The binder covers a mostly helical surface on a LuxR C-terminal-related transcriptional regulator from Vibrio nigripulchritudo. This surface joins a helix and loop near the start of the chain to the helix at its end, with another loop at the edge. The binder is a nanobody of 113 residues, numbered sequentially rather than by an antibody scheme.

Target sequence: MLLKFKTSRLEMQNHQLSPFKGVFPELTEKQFSVLHRYAIGGTVLSIASELACSQDNVRAHLNASKNKLEVANNHELRTVYLTRVMCLVASHLCI

Starting nanobody: EVQLVESGGGVVQPGGSLRLSCVASRIDVSRAVMAWYRQTPGNQRDWLATIYAFGLKWYADSVKGRFTVSRDNAKNTVYLQMNSLRPEDTALYYCRDNVREYWGQGTLVTVSS

The predicted pose of the binder on its target:
Amino acid sequence: MLLKFKTSRLEMQNHQLSPFKGVFPELTEKQFSVLHRYAIGGTVLSIASELACSQDNVRAHLNASKNKLEVANNHELRTVYLTRVMCLVASHLCI
Amino acid sequence: EVQLVESGGGVVQPGGSLRLSCVASRIDVSRAVMAWYRQTPGNQRDWLATIYAFGLKWYADSVKGRFTVSRDNAKNTVYLQMNSLRPEDTALYYCRDNVREYWGQGTLVTVSS
């Protein structure tokens, strides 16, 4: 039961994240996975633990994402993420 | 089923211009995340440009300043205006609904003297 529940949760999360990856075609799957977690409040430490990689690897992915999205800092990185996602959501609410 | 039909490809000289069209059915392009990609033989598809709701647009560095994405909501059509074309722009060009993950069939652009 616990294994089945964990597997189902991971499958749901990956499926739901797949559509949002298309919002960020500039990014690799790993860069997007890091950015998504960061934008919803994850820390470098928590993201490294969740993705089973080093904190330096997480920082490298965040830096690559900043370069690809043409932003100067982590605050702007979150802003671009939220702007693109909120544009998608808002367009469906304005019916 | 969502269908995306690209057109407007052809043969053009270097420095020339071409406008691609992507007509969509069963989605509303004004609310979709619509993108253009291209593919050369033996390579993966490269992202070129994306248009979001409310007119927000993003471009790959390789085409920034030369290509412009736009849409006509009344015709449910997305465009790629390609200017200052170069031989390295020769490729099969695809339209995609990036969220629903639907691809068009592609339209061929050849840039040669």

Every structure, and every verdict on whether binding rises, falls or holds, comes from computation rather than measurement. Each mutant is built on and compared with the parent sequence, meaning the best design so far. Swaps are always in the binder.

The first swap is alanine 53 to serine in CDR2, where the alanine rests against the target's Cys87. It is predicted to make binding weaker. The serine hydrogen bonds to the target's Ser91, and binder Val99 reaches Leu88, but the Cys87 contact goes and neighbouring Phe54 leaves Ser91. The new bond probably fails to repay the disturbed packing.

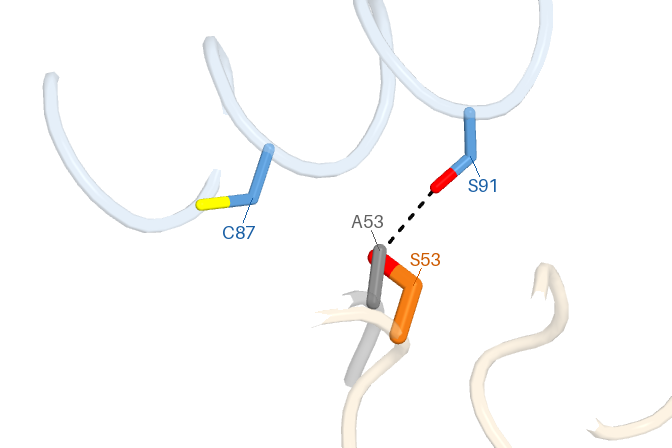
Alanine 53 to serine beside Cys87 and Ser91, with the old side chain gray, the new one orange and target residues blue. In every panel, a dashed line is a polar contact in that particular model; the text counts only contacts that most of the models share.

Threonine 50 to lysine comes with leucine 56 to isoleucine, both in CDR2. The threonine grazes the target's Pro25, and the leucine brushes Thr83 and Arg84. Carrying both, the modelled complex appears far less stable than the parent's, and no reliable pose emerges. A long, charged lysine may be hard to accommodate, but neither swap is tested alone.

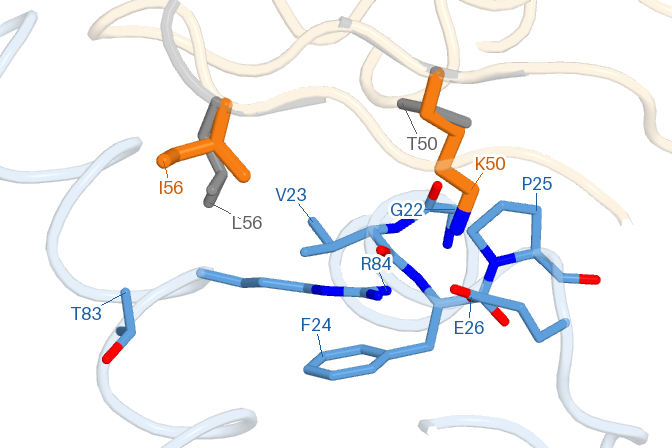
Threonine 50 to lysine and leucine 56 to isoleucine, overlaid on the parent pose near target Pro25, Thr83 and Arg84.

Another mutant pairs phenylalanine 54 to leucine with asparagine 98 to phenylalanine. Phe54, in CDR2, lies on the target's Cys87, Ala90 and Ser91, while Asn98, in CDR3, hydrogen bonds to the backbone of its Gly22. Think of the pair as a large predicted downgrade. The binder finds no convincing placement, perhaps because it loses an aromatic face and a polar anchor together.

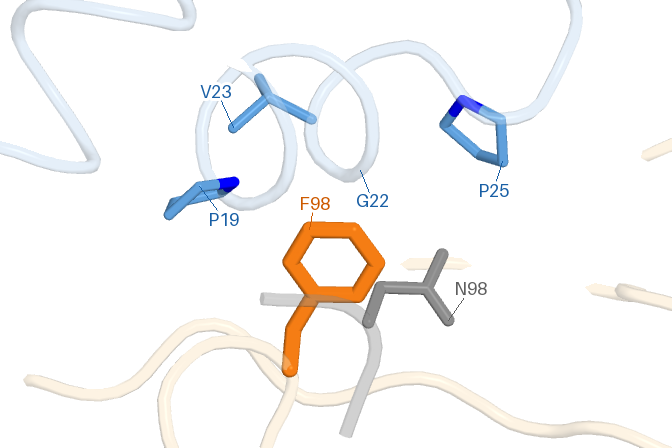
Asparagine 98 to phenylalanine near target Pro19, Gly22, Val23 and Pro25.

Arginine 31 to lysine alters a CDR1 residue that leans on the target's Ser91 and Ile95. Predicted binding is about the same, and the parent sequence stays. Lysine keeps Ser91 and lets go of Ile95, suggesting that arginine's guanidinium group adds little here.

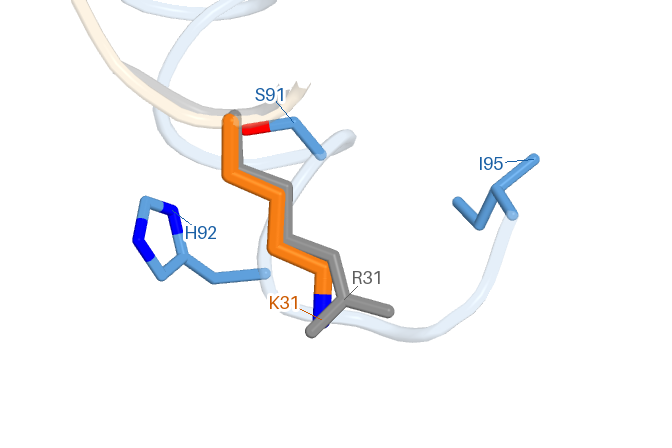
Arginine 31 to lysine beside target Ser91, His92 and Ile95.

Arginine 31 to glutamine changes that same residue, now alongside tryptophan 58 to aspartate in CDR2, where the tryptophan packs against the target's Arg84. With these swaps the computed complex looks much less stable, and its pose is uncertain. An acid might seem a natural partner for Arg84, but aspartate gives up the ring and may be repelled by the target's nearby Glu26 and Glu70. The glutamine could share the blame.

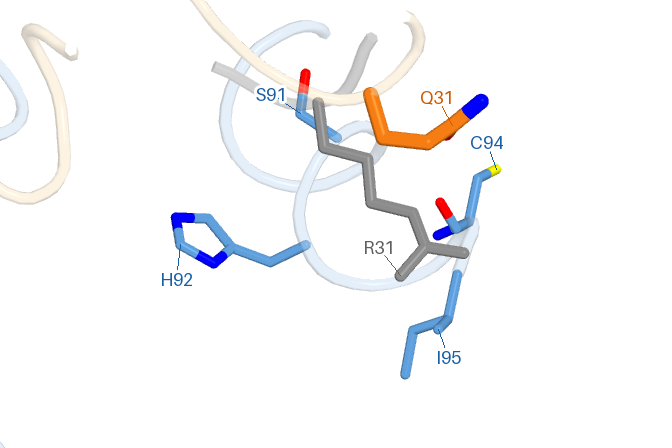
Arginine 31 to glutamine near target Ser91, His92, Cys94 and Ile95.

Arginine 31 to lysine returns with tryptophan 58 to tyrosine, replacing the residues that meet the target's Ser91 and Ile95, and its Arg84, respectively. This counts as a predicted upgrade, and both swaps enter the parent sequence. Lys31 touches Ser91, and Tyr58 still lies against Arg84. Since the lysine alone is neutral, the tyrosine is the likelier source of the gain, though the contacts do not show why.

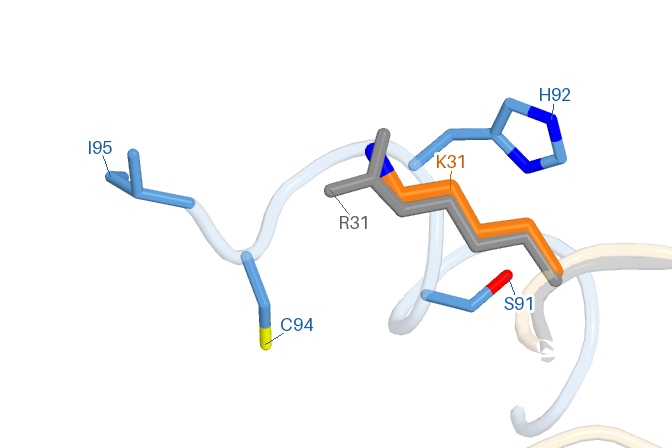
Arginine 31 to lysine near target Ser91, His92, Cys94 and Ile95.

Leucine 56 to arginine is combined with tyrosine 58 to phenylalanine. In the new parent, both old residues pack against the target's Arg84, and the leucine also meets Cys87. The swaps make predicted binding far weaker, leaving no trustworthy pose. A positive charge so close to Arg84 is a plausible cause, although the lost hydroxyl may also matter.

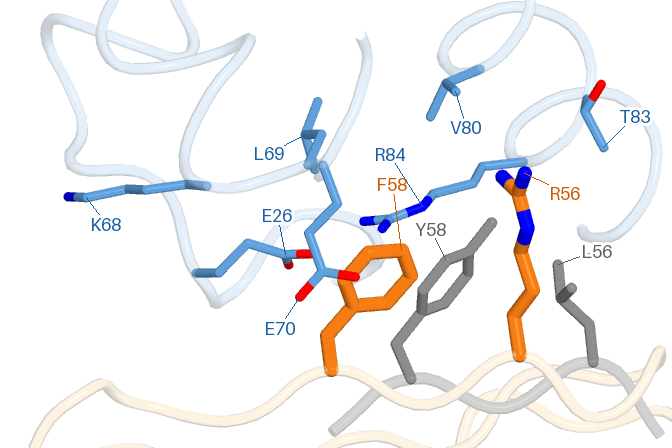
Leucine 56 to arginine and tyrosine 58 to phenylalanine around target Glu26, Glu70, Thr83 and Arg84.

Lysine 31 to leucine accompanies tyrosine 52 to isoleucine. Lys31 touches the target's Ser91, while Tyr52, in CDR2, packs against its Val23 and Arg84 and hydrogen bonds to both, at Val23 through the backbone. The mutant's modelled complex appears less stable than the parent's. Leu31 retains Ser91, and Ile52 meets Val23 and Cys87 but forms no hydrogen bonds, which probably explains the decline.

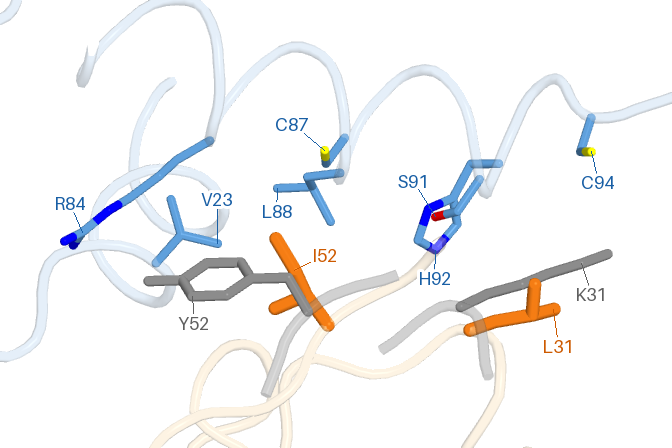
Lysine 31 to leucine and tyrosine 52 to isoleucine among target Val23, Arg84, Cys87 and Ser91.

Lysine 31 to tyrosine and tyrosine 58 to phenylalanine replace side chains resting on the target's Ser91 and Arg84, respectively. Think of these as neutral for predicted binding, so the parent sequence stands. Tyr31 reaches the target's Ala90 and Cys94, and Phe58 keeps Arg84. Binder Phe54 loses its hold on the terminal helix, while Tyr52, Val99 and Arg100 gain contacts there, so the changes may cancel. That Phe58 is tolerated here points toward Arg56 as the earlier problem.

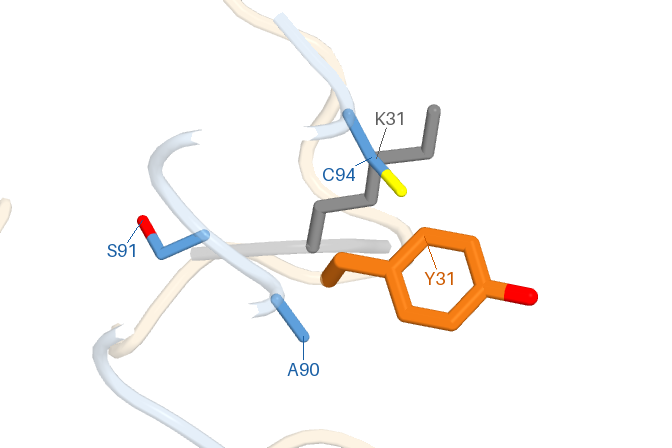
Lysine 31 to tyrosine near target Ala90, Ser91 and Cys94, with the parent overlaid on the mutant's pose.

Leucine 56 to proline is paired with valine 99 to leucine in CDR3. Leu56 sits against the target's Arg84 and Cys87, and Val99 against its Pro19. Together they are expected to weaken binding greatly, and the model settles on no clear pose. Proline removes a backbone hydrogen bond donor and could distort CDR2, though the larger Leu99 may contribute.

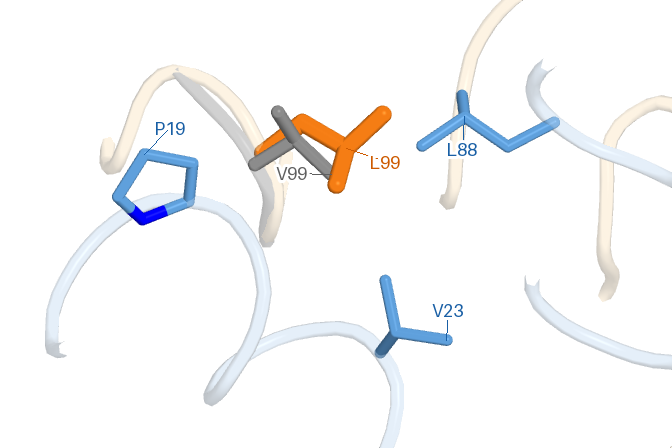
Valine 99 to leucine, overlaid on the parent pose near target Pro19, Val23 and Leu88.

Tyrosine 52 to valine, on its own, replaces the residue that bridges the target's Val23 and Arg84. The predicted complex is far less stable than the parent's and has no dependable geometry. Valine presumably can neither span that gap nor supply the hydrogen bonds. Why it fares worse than the isoleucine mutant is unclear.

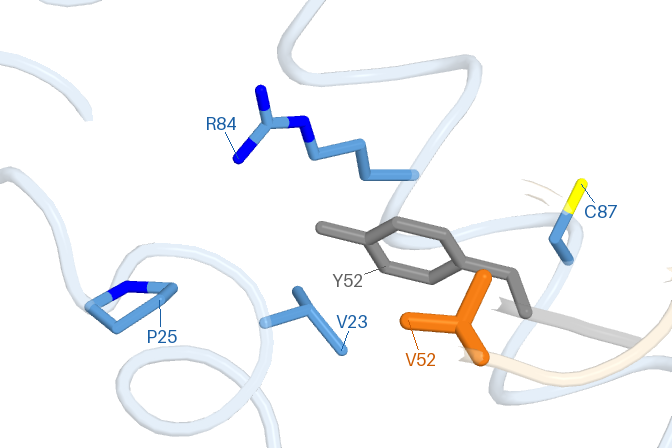
Tyrosine 52 to valine amid target Val23, Pro25, Arg84 and Cys87.

Phenylalanine 54 to leucine and leucine 56 to proline now appear together, changing the CDR2 residues that cover the target's Arg84, Cys87, Ala90 and Ser91. They amount to a steep downgrade in predicted binding, without a credible pose. The loop may need its shape and its ring to lie along this helix, but neither swap is isolated.

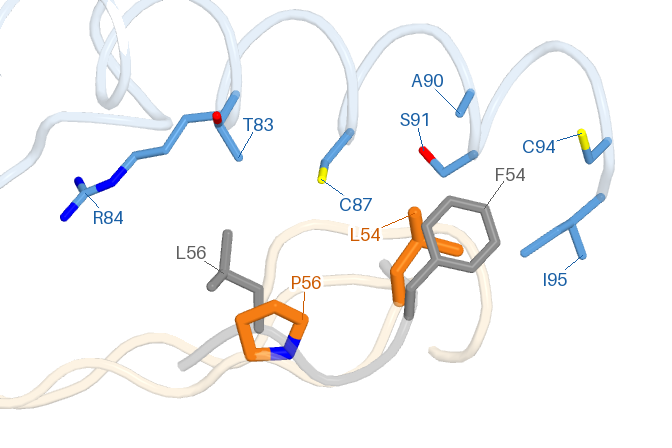
Phenylalanine 54 to leucine and leucine 56 to proline along target Arg84, Cys87, Ala90 and Ser91.

Asparagine 98 to leucine alters only the side chain that touches and hydrogen bonds to the target's Gly22. It makes computed binding much weaker, and the binder cannot be placed with confidence. Leucine is similar in size but has no polar group, so the exposed glycine backbone probably needs a hydrogen bonding partner.

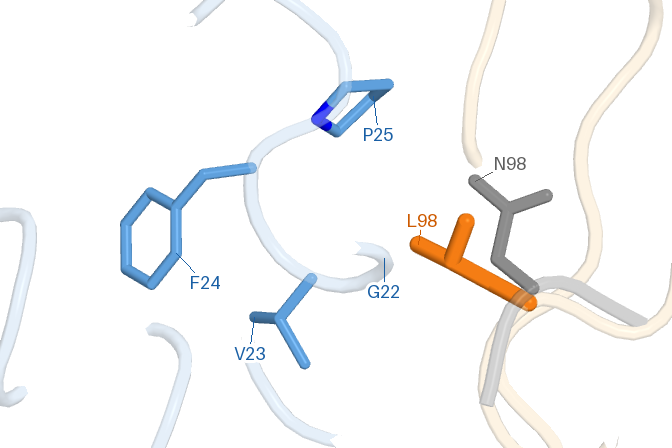
Asparagine 98 to leucine, overlaid on the parent pose beside target Gly22, Val23, Phe24 and Pro25.

Valine 33 to leucine, in CDR1, joins tyrosine 52 to aspartate. Both old residues touch the target's Val23, and the tyrosine also holds Arg84. Carrying them, the complex is predicted to be less stable than the parent's. Asp52 finds no lasting contact, while Leu33 meets Val23 and Arg84. The binder shifts, bringing its Tyr58 onto the target's Glu26 and Leu69 and drawing its Lys31 and Phe54 away from their partners on the terminal helix. Losing the tyrosine's bridge seems the likeliest cause.

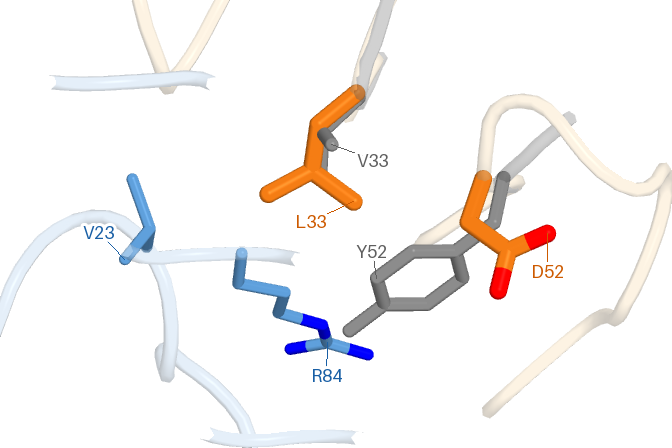
Valine 33 to leucine and tyrosine 52 to aspartate near target Val23 and Arg84, with the parent overlaid on the mutant's pose.

Tyrosine 58 to arginine replaces the ring lying against the target's Arg84 with a positive side chain. Think of it as a predicted upgrade, which becomes the parent sequence. Arg58 forms salt bridges with the target's Glu26 and Glu70 and hydrogen bonds to the backbone of Lys68. These apparently outweigh the like charge of Arg84 and some lost packing by binder Phe54 and Leu56.

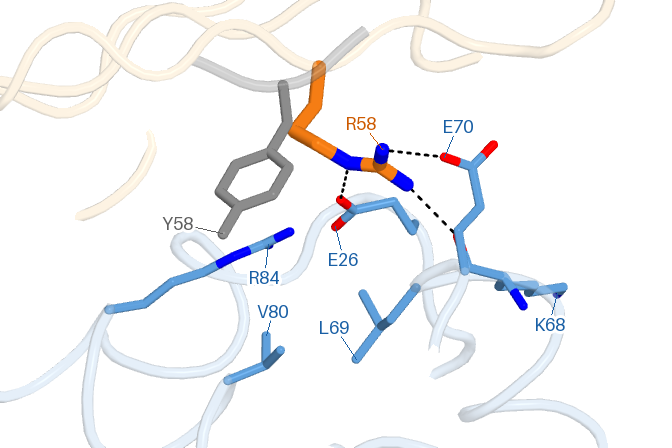
Tyrosine 58 to arginine among target Glu26, Lys68, Glu70 and Arg84.

Arginine 58 to lysine keeps the charge at the position now linking the target's Glu26, Glu70 and Lys68. The swap weakens predicted binding. Lysine loses those bonds yet remains close to Arg84. Charge alone seems insufficient, likely because arginine's longer reach and broad guanidinium group let it engage separate partners at once.

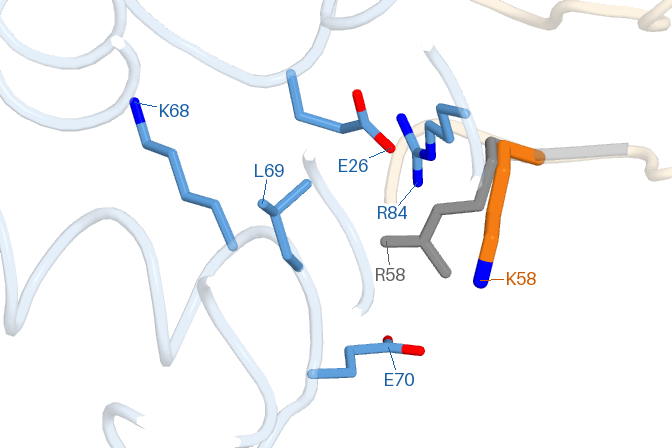
Arginine 58 to lysine among target Glu26, Lys68, Glu70 and Arg84.

Asparagine 98 to threonine puts a different polar residue at the contact with the target's Gly22. The modelled complex appears less stable than the parent's. Threonine preserves both the hydrogen bond and the packing, and binder Thr50 and Val99 gain contacts with Pro25 and Gly22, respectively. The contacts do not account for the drop, though it is milder than with leucine.

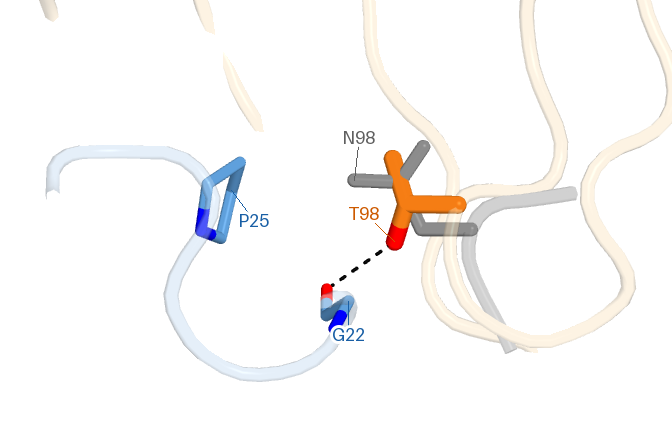
Asparagine 98 to threonine beside target Gly22 and Pro25.

Lysine 31 to serine comes with arginine 58 to histidine. By now Lys31 only skims the target's terminal helix, whereas Arg58 bonds to its Glu26, Glu70 and Lys68. The pair is a downgrade to expected binding. Ser31 hydrogen bonds through its backbone to the target's Ser91, and binder Phe54 regains Ala90. His58 hydrogen bonds to Glu26 and Arg84 and touches Leu69, but a shorter, mostly neutral side chain probably cannot make up for the salt bridges.

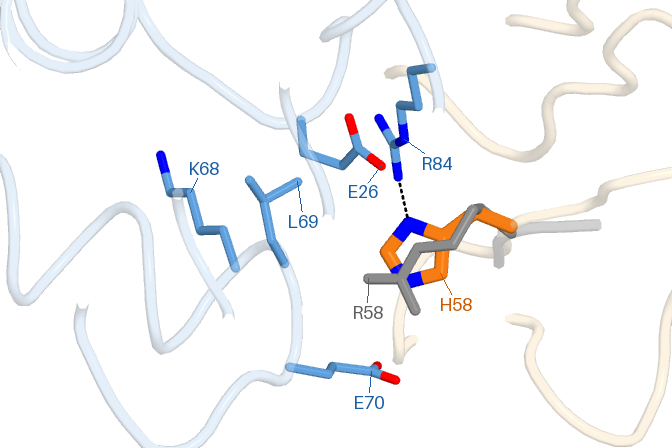
Arginine 58 to histidine among target Glu26, Leu69, Glu70 and Arg84.

Aspartate 28 to isoleucine is combined with phenylalanine 54 to tryptophan. Asp28, in CDR1, has no persistent contact with the target, and Phe54 now rests on its Arg84 and Cys87. The swaps make predicted binding stronger, and both are kept. Ile28 also stays clear, while Trp54 extends the packing to the target's Leu88. The larger ring is the more natural explanation, but an indirect effect of Ile28 cannot be excluded.

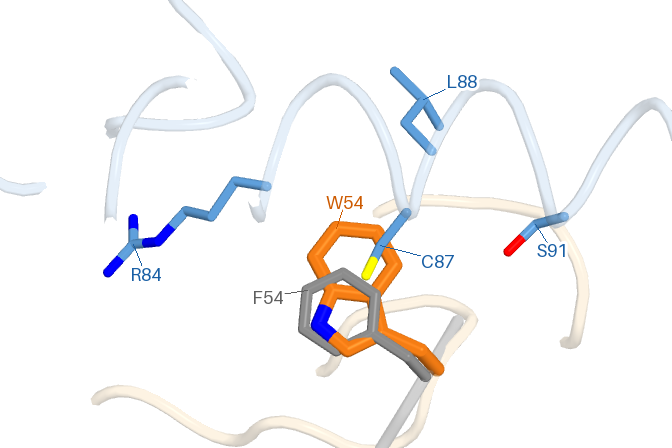
Phenylalanine 54 to tryptophan against target Arg84, Cys87, Leu88 and Ser91.

That mutant is the best design overall, differing from the start by Ile28, Lys31, Trp54 and Arg58. It is predicted to bind far better than the starting nanobody, although confidence in its modelled interface is only moderate.

Final nanobody: EVQLVESGGGVVQPGGSLRLSCVASRIIVSKAVMAWYRQTPGNQRDWLATIYAWGLKRYADSVKGRFTVSRDNAKNTVYLQMNSLRPEDTALYYCRDNVREYWGQGTLVTVSS

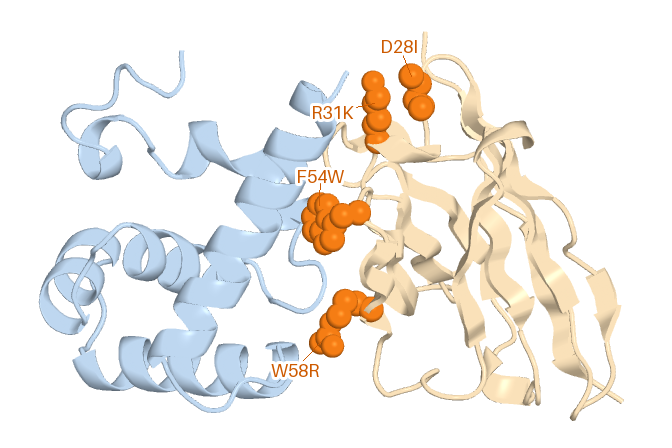
The whole final complex, with the target pale blue, the binder pale orange and the side chains that differ from the start as orange spheres.

For this target, the predictions favor a binder that holds on mainly through CDR2. They call for tyrosine at binder position 52 to bridge the target's Val23 and Arg84, a large aromatic at 54 to cover Arg84, Cys87 and Leu88, and arginine at 58 to reach Glu26, Glu70 and the Lys68 backbone. In CDR3, asparagine at 98 is the preferred partner for the target's Gly22 backbone. Binder framework residues Trp47, on Pro25 and Glu26, and Lys64, paired with Glu70, complete the interface but go untested, as does Asp61, which sits near the like charge of Glu70. Binder position 31 looks comparatively forgiving.

The predictions argue against smaller, nonaromatic residues at 52, serine at 53, lysine in place of arginine at 58, and hydrophobic residues or even threonine at 98. On the weaker evidence of paired swaps, they also discourage lysine at 50, leucine at 54, proline or arginine at 56, and aspartate or histidine at 58.